Substitutions in a minibinder for an MmcQ-like protein

The target is an MmcQ-like protein from Flavobacteriales.

Target sequence: MLLKTTKFKTLVSTFGIQYTNFSAVTRDEALSYAAELPQAEVTTPFGPDHLVLKVAGKMFAIIPLDEPEPVGMALKFPPEELDDLRAEYPCLERASHMSPVHWSAVRLDGSAPTRTLTAWIRQSYNLVLAGLPKKIRANYPTL

Starting binder: EEEEEEDEGFQEIIQALIKAAIRAKKNQNYEGIEELLKIAKELAKKSGGSNRAVLRFLIRMLKRMMREMEERRRQ

In silico complex, binder last:
């Protein structure tokens, strides 16, 4: 995918070619997308530098507060898909201090569509719910 | 240890303020954002340590929301 290379970024900046990147998602917008999910809780278990989104006491998103935009939001991914996704989406980076098998940082730099980001946020939320005991999971939405 | 009770109450307050800010921005409720900013500033005066640091982040977020709403209104 030539549109995801350093050469493309240089070409766009040098010649003013219409970019194919999408609108970057701000930290506040990412927080809104995650916090609006049913029964999502916004917490600060690691101190003031990160907001941690939880559902049923389990983390599904981590948003740094003390880095400049574009921020890297950490989300859970299906471990069987993550290698392929990293190859397809350059915005998927290693999430510091998190299991690289289950977690990836998503650089909110506009290189993926907003709908892809919101789908990944919902997917992370759903993965957390899928790991809950059946009785507990029944208290949450099916999507 | 009293720190656990304070932390639990502070977490509930922070969550409530953040969710209220998100709702107010979504509904274009500028006056609601202004009121939340006033509350966050008063709480920050009464807080210290990491609680104050999180409130300072919230204050910056609310100010940014107001600026964005003002700019859209002028277009």
């Amino acid at each position: 995918m030539l549109l995801k290379t350093t050469k493309f970024k240089t070409l766009v900046s040098t010649f003013g070619i219409q970019y194919t990147n999408f609108s970057a998602v701000t930290r506040d917008e990412a927080l809104s997308y995650a916090a609006e999910l049913p029964q999502a809780e916004v917490t600060t278990p690691f101190g003031p530098d990160h907001l941690v989104l939880k559902v049923a006491g389990k983390m599904f998103a981590i948003i740094p507060l003390d880095e400049p935009e574009p921020v890297g939001m950490a989300l859970k991914f299906p471990p069987e898909e993550l290698d392929d996704l990293r190859a397809e989406y350059p915005c998927l980076e290693r999430a510091s201090h998190m299991s690289p098998v289950h977690w990836s940082a998503v650089r909110l730099d506009g290189s993926a569509p907003t709908r892809t980001l919101t789908a990944w946020i919902r997917q992370s939320y759903n993965l957390v719910l899928a790991g809950l005991p059946k009785k507990i999971r029944a208290n949450y939405p099916t999507l | 240890e009293e720190e656990e009770e304070e932390d639990e109450g502070f977490q509930e307050i922070i969550q409530a303020l953040i969710k209220a800010a998100i709702r107010a921005k979504k509904n274009q409720n500028y006056e609601g954002i202004e009121e939340l900013l006033k509350i966050a500033k008063e709480l920050a005066k009464k807080s210290g340590g990491s609680n104050r640091a999180v409130l300072r982040f919230l204050i910056r977020m609310l100010k940014r929301m107001m600026r964005e709403m003002e700019e859209r209104r002028r277009q």

Nothing here is measured in a lab: every structure is computed, and every outcome is a prediction drawn from the modelled interface.

1. Problem: Q15, in the binder's first helix, rests against target E41 and hydrogen-bonds to the backbone of target V42. Is the Q15->L variant predicted to bind worse? Solution: Yes, worse. The model cannot place it on the target with confidence. Leucine has no side-chain hydrogen-bonding groups, so it probably leaves that stretch of target strand without a partner.

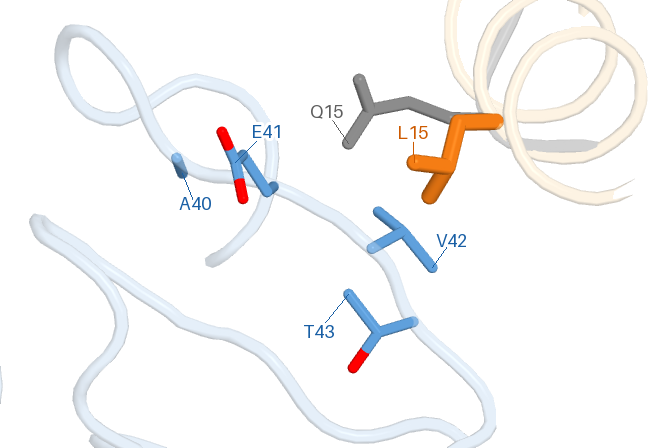
Q15->L overlaid on the earlier pose near target A40, E41, V42 and T43, with the old side chain gray, the new one orange and target residues blue. Here and below, any dashes link polar atoms that lie close in one sampled model; the text goes by what most predictions agree on, which may be fewer bonds.

2. Problem: Binder I18, a turn further along, sits against the target's hydrophobic L31, V42 and L51. What is the predicted binding outcome of I18->M? Solution: A reduction, with no reliable docking arrangement. Methionine is also hydrophobic, but its long, flexible chain may suit this patch less well than a compact, branched one.

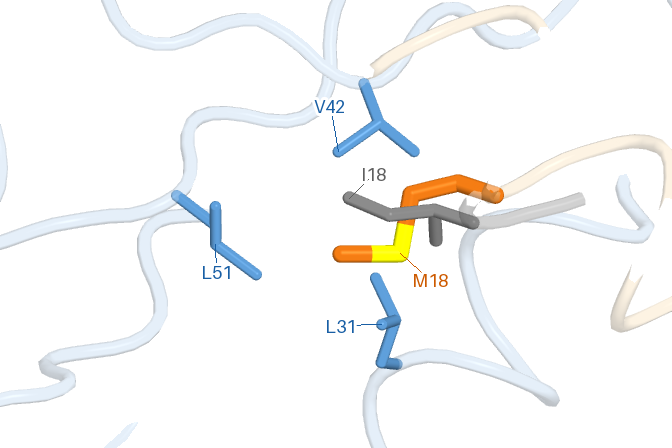
I18->M beside target L31, V42 and L51.

3. Problem: F57, in the binder's third helix, touches target R27 and L65. Does F57->I enhance predicted binding? Solution: No, it reduces it, and the binder's placement becomes uncertain. Isoleucine branches right next to the backbone, which may be an awkward shape for reaching this surface.

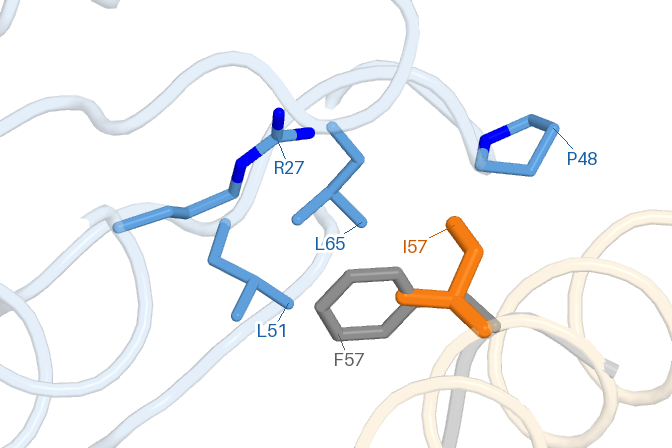
F57->I overlaid on the earlier pose near target R27, P48, L51 and L65.

4. Problem: With binder F57 still against target R27 and L65, would F57->L be expected to bind more weakly or more strongly? Solution: More strongly, and it becomes the parent sequence. The binder shifts, and L57 meets target R27, D28 and L31. Elsewhere, binder I22 reaches target A35 and binder V54 reaches target L51, while binder I18 loses target L31 and L51. Leucine branches further out than isoleucine, which may help it fit, but so much moves that the cause is hard to isolate.

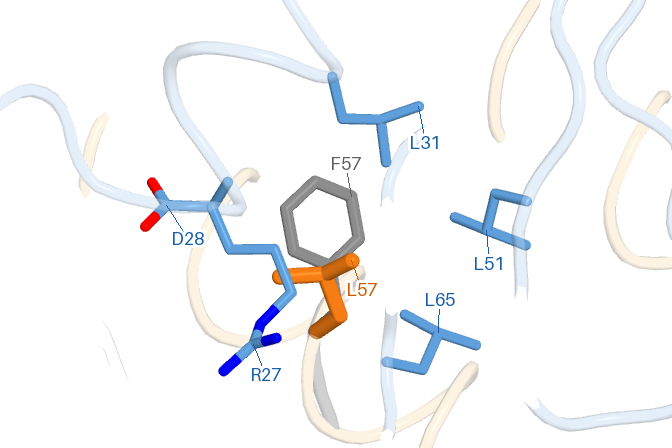
F57->L near target R27, D28, L31, L51 and L65, with the old binder overlaid on the new pose.

5. Problem: Binder L57 now lies against target R27, D28 and L31. Does L57->W sacrifice predicted binding strength? Solution: No, predicted strength improves greatly, and this is the new parent sequence. W57 spans target L31, L51 and L65, and its broad ring plausibly covers these three leucines better than the smaller side chains can. Among other adjustments, binder K26 gains a salt bridge to target E36, and binder A53 meets target P48.

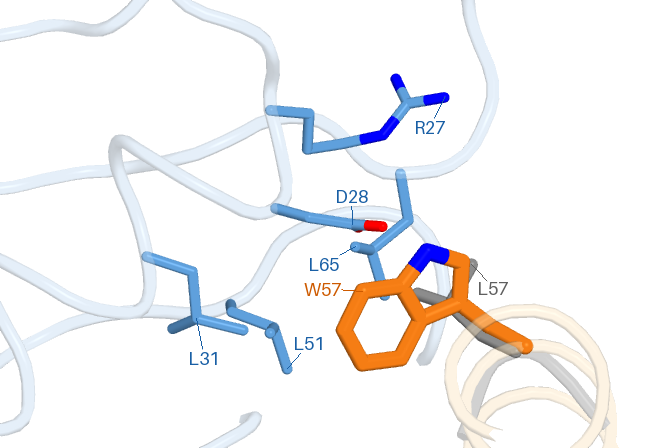
L57->W near target R27, D28, L31, L51 and L65, with the old binder overlaid on the new pose.

6. Problem: Binder M61, a turn beyond W57, leans on target D28. Is the M61->Q variant predicted to bind worse? Solution: Yes, far worse, and no dependable complex emerges. A polar amide might seem a natural neighbor for aspartate, but methionine's nonpolar surface may be needed here to support the packing around binder W57.

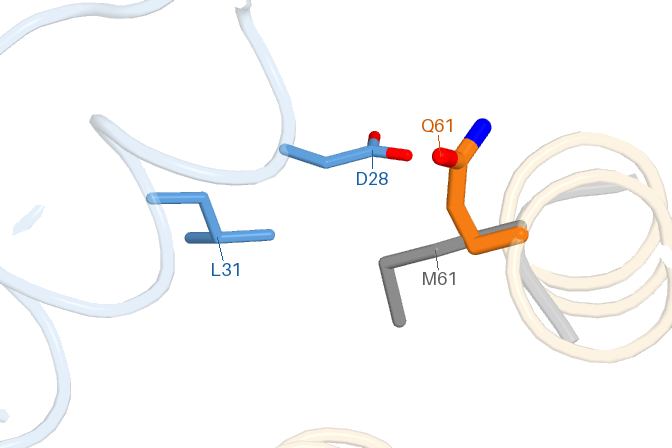
M61->Q overlaid on the earlier pose near target D28 and L31.

7. Problem: Binder Q15 still touches target E41 and bonds to the V42 backbone. What is the predicted binding outcome of Q15->R? Solution: A large reduction. The binder moves, and R15 bonds to the backbone of target A40, forming no salt bridge with E41. Binder Q11 takes over the E41 and V42 contacts but loses a hydrogen bond to target T44, and binder K19 loses its bond to A40. Arginine seems too long to keep the helix aligned with the target strand.

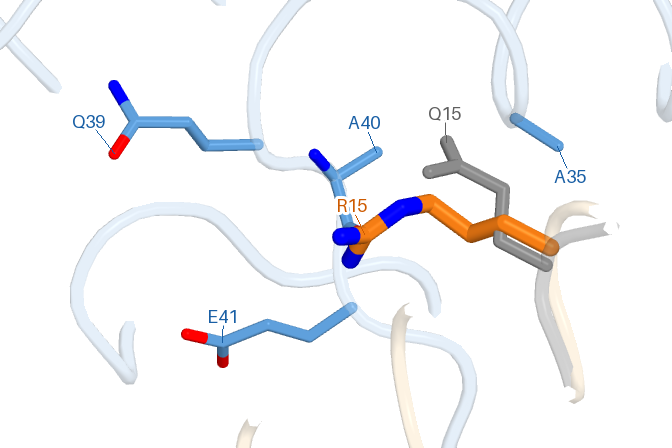
Q15->R near target A35, Q39, A40 and E41, with the old binder overlaid on the new pose.

8. Problem: Binder A53, in the third helix, touches P48 in a target loop. Does A53->K enhance predicted binding? Solution: Yes, it does, and the substitution joins the parent sequence. K53 keeps the P48 contact and adds a salt bridge to target D49. Lysine likely suits this loop because its hydrocarbon stem can lie along the proline while its charged tip reaches the aspartate.

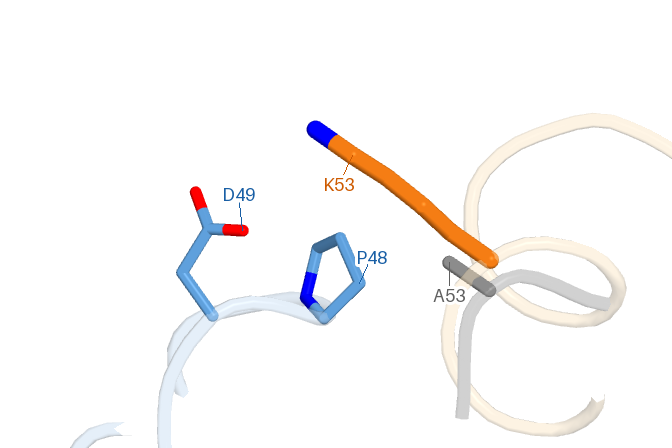
A53->K beside target P48 and D49.

9. Problem: Binder Q11, in the first helix, hydrogen-bonds to both the backbone and the side chain of target T44. Would Q11->L be expected to bind more weakly or more strongly than the parent sequence? Solution: Much more weakly, with no trustworthy pose. Leucine can make neither bond, which suggests that these polar contacts anchor this end of the helix.

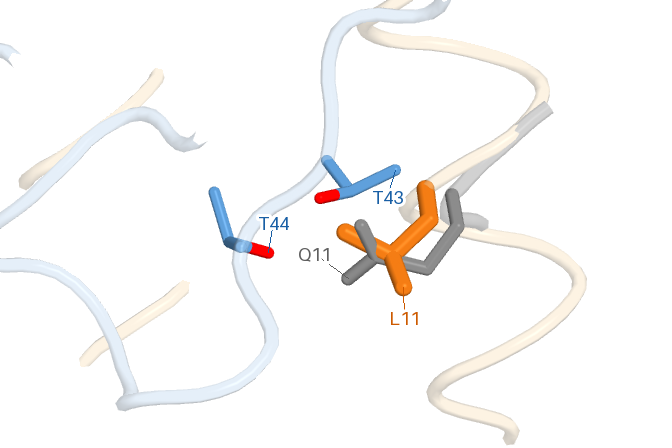
Q11->L beside target T43 and T44.

10. Problem: In the current parent sequence, binder I18 contacts target L31 and L51. Does I18->V sacrifice predicted binding strength? Solution: No, predicted strength is about the same, and isoleucine stays. V18 keeps L31 and trades L51 for target V42, while binder Q11 settles against target T44. Valine has the same branching with one carbon fewer, which is apparently enough for this patch.

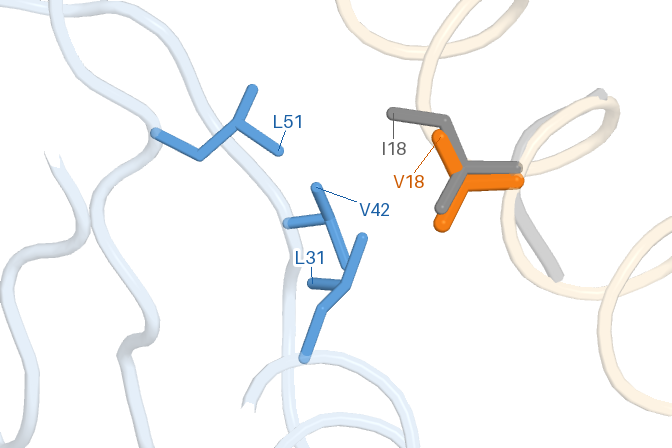
I18->V beside target L31, V42 and L51.

11. Problem: Binder Q15 retains its contact with target E41 and its bond to the V42 backbone. Is the Q15->Y variant predicted to bind worse? Solution: Yes, far worse. Y15 gives up both interactions, lying against target V42 and T43 and hydrogen-bonding to T44. Binder Q11 loses a bond to T44, and binder I18 loses target L51. The bulky ring seems to compete with Q11, so its new bonds come at the expense of existing ones.

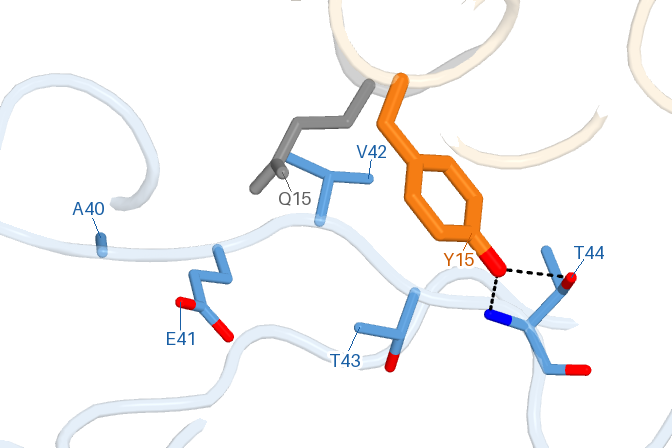
Q15->Y beside target A40, E41, V42, T43 and T44.

12. Problem: Q15->N shortens the binder side chain that meets target E41 and the V42 backbone. What is the predicted binding outcome? Solution: An improvement, and it is carried forward. N15 keeps both interactions, while binder Q11 gains packing against target T43 and T44, and binder I18 regains target V42. The shorter amide probably lets the helix sit more snugly while preserving the hydrogen bond.

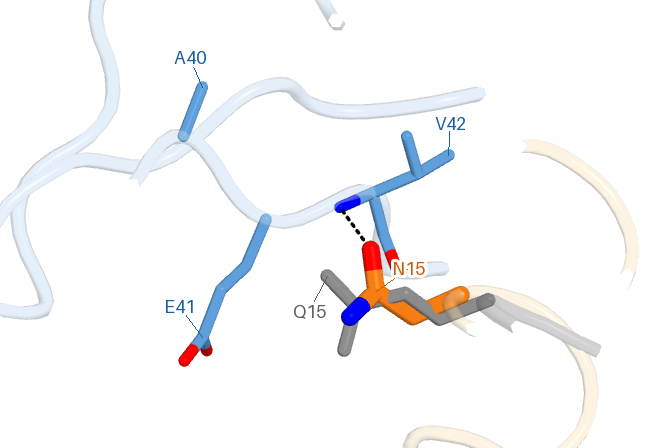
Q15->N beside target A40, E41 and V42.

13. Problem: Binder I22, in the first helix, rests on S32 and E36 of a target helix. Does I22->H enhance predicted binding? Solution: No, it reduces it sharply. H22 touches target L31 and S32 but leaves E36, and the salt bridge from binder K26 to E36 disappears. A flat, polar ring may fit between the two helices less well than isoleucine does.

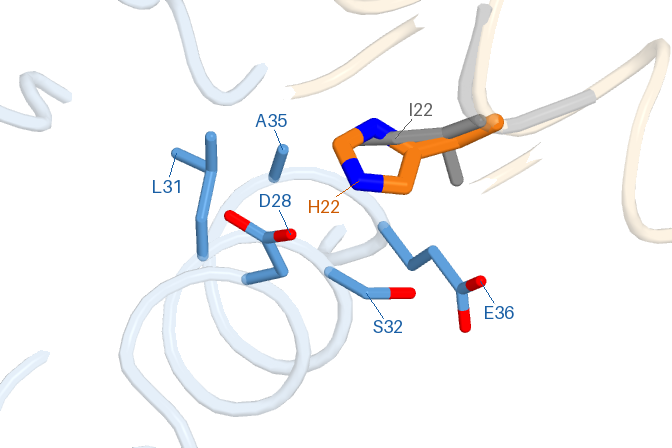
I22->H beside target D28, L31, S32, A35 and E36.

14. Problem: Binder K53 lies along target P48 and pairs with D49. Would K53->R be expected to bind more weakly or more strongly? Solution: Probably neither; the two are roughly equal, so lysine stays. R53 makes both contacts, although binder W57 loses a contact with target R27 that it has in this parent sequence. Either long, positive side chain seems to serve.

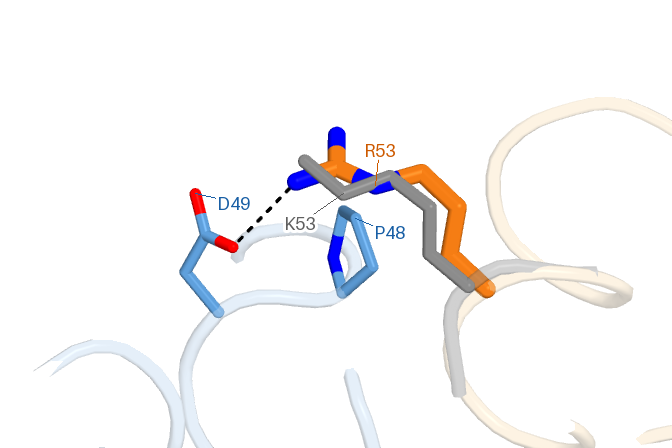
K53->R beside target P48 and D49.

15. Problem: With N15 in place, binder I18 touches target L31, V42 and L51. Does I18->V sacrifice predicted binding strength in this setting? Solution: No, predicted strength is preserved, and the parent sequence stands. V18 holds L31 and V42 but not L51, and binder W57 loses target R27. Those two contacts appear dispensable, perhaps because the target's L51 is also covered by W57.

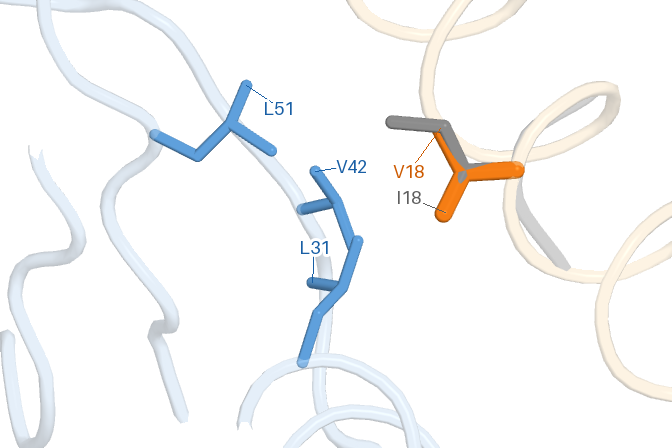
I18->V beside target L31, V42 and L51.

16. Problem: Binder K53 still contacts target P48 and forms the salt bridge to D49. Is the K53->P variant predicted to bind worse? Solution: Yes, far worse. P53 touches P48, but the salt bridge is gone, as is the contact between binder W57 and target R27. Proline also lacks the backbone NH that helices rely on, so it may disturb the helix just a turn before W57.

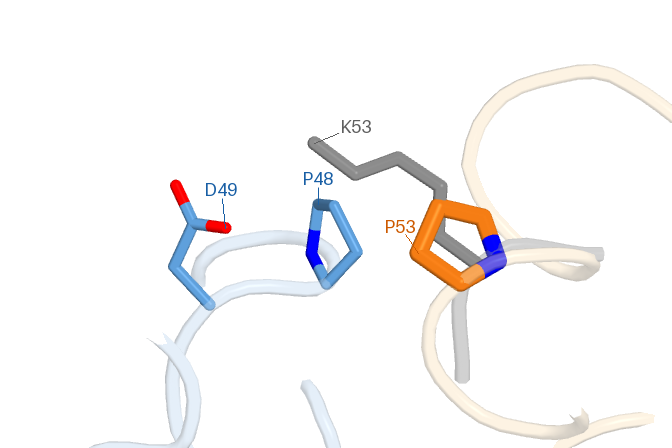
K53->P beside target P48 and D49.

17. Problem: Binder K25, in the first helix, makes no consistent contact with the target. What is the predicted binding outcome of K25->R? Solution: No meaningful shift, so lysine is retained. R25 finds no lasting partner either, which fits a position outside the interface. Neighboring binder K26 loses its salt bridge to target E36 with little apparent cost.

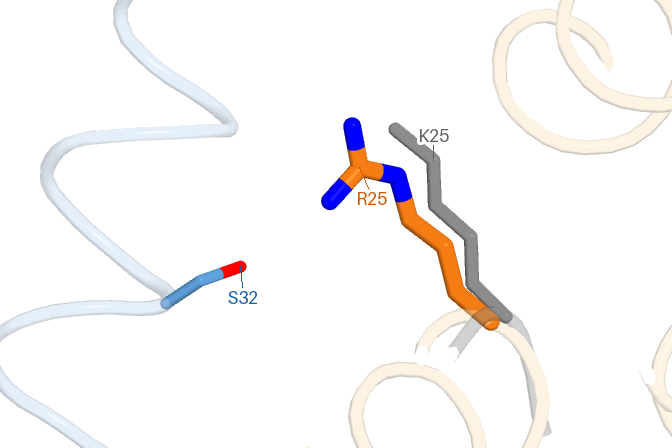
K25->R near target S32.

The best design overall is the parent sequence from round 12, which differs from the start by Q15->N/A53->K/F57->W. Its interface is modelled with confidence, and it is predicted to bind far better than the starting binder.

Final binder: EEEEEEDEGFQEIINALIKAAIRAKKNQNYEGIEELLKIAKELAKKSGGSNRKVLRWLIRMLKRMMREMEERRRQ

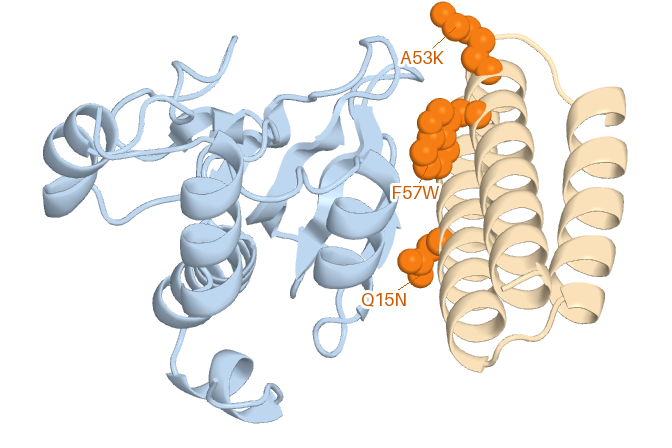
The whole final complex, with the target pale blue, the binder pale orange and the side chains that differ from the start as orange spheres.

For this target, the predictions favor a hydrophobic center with well-fitted polar contacts around it. Binder position 57 does best with tryptophan, covering target L31, L51 and L65. Position 18 suits a compact, branched isoleucine or valine against target L31 and V42. Isoleucine at 22 and methionine at 61 are worth keeping against the target helix that runs from D28 to E36.

Along the target's E41 to T44 stretch, the predictions favor amides: binder Q11 for T44, and the short N15 for the V42 backbone. Binder position 53 prefers lysine or arginine to pair with target D49. The final model also links binder K19 to the target's A40 backbone and binder R64 to target D28, though neither binder position is varied here.

The choices predicted to hurt are leucine in place of either amide, long or bulky side chains at 15, methionine at 18, the polar replacements tried at 22 and 61, isoleucine at 57, and proline at 53.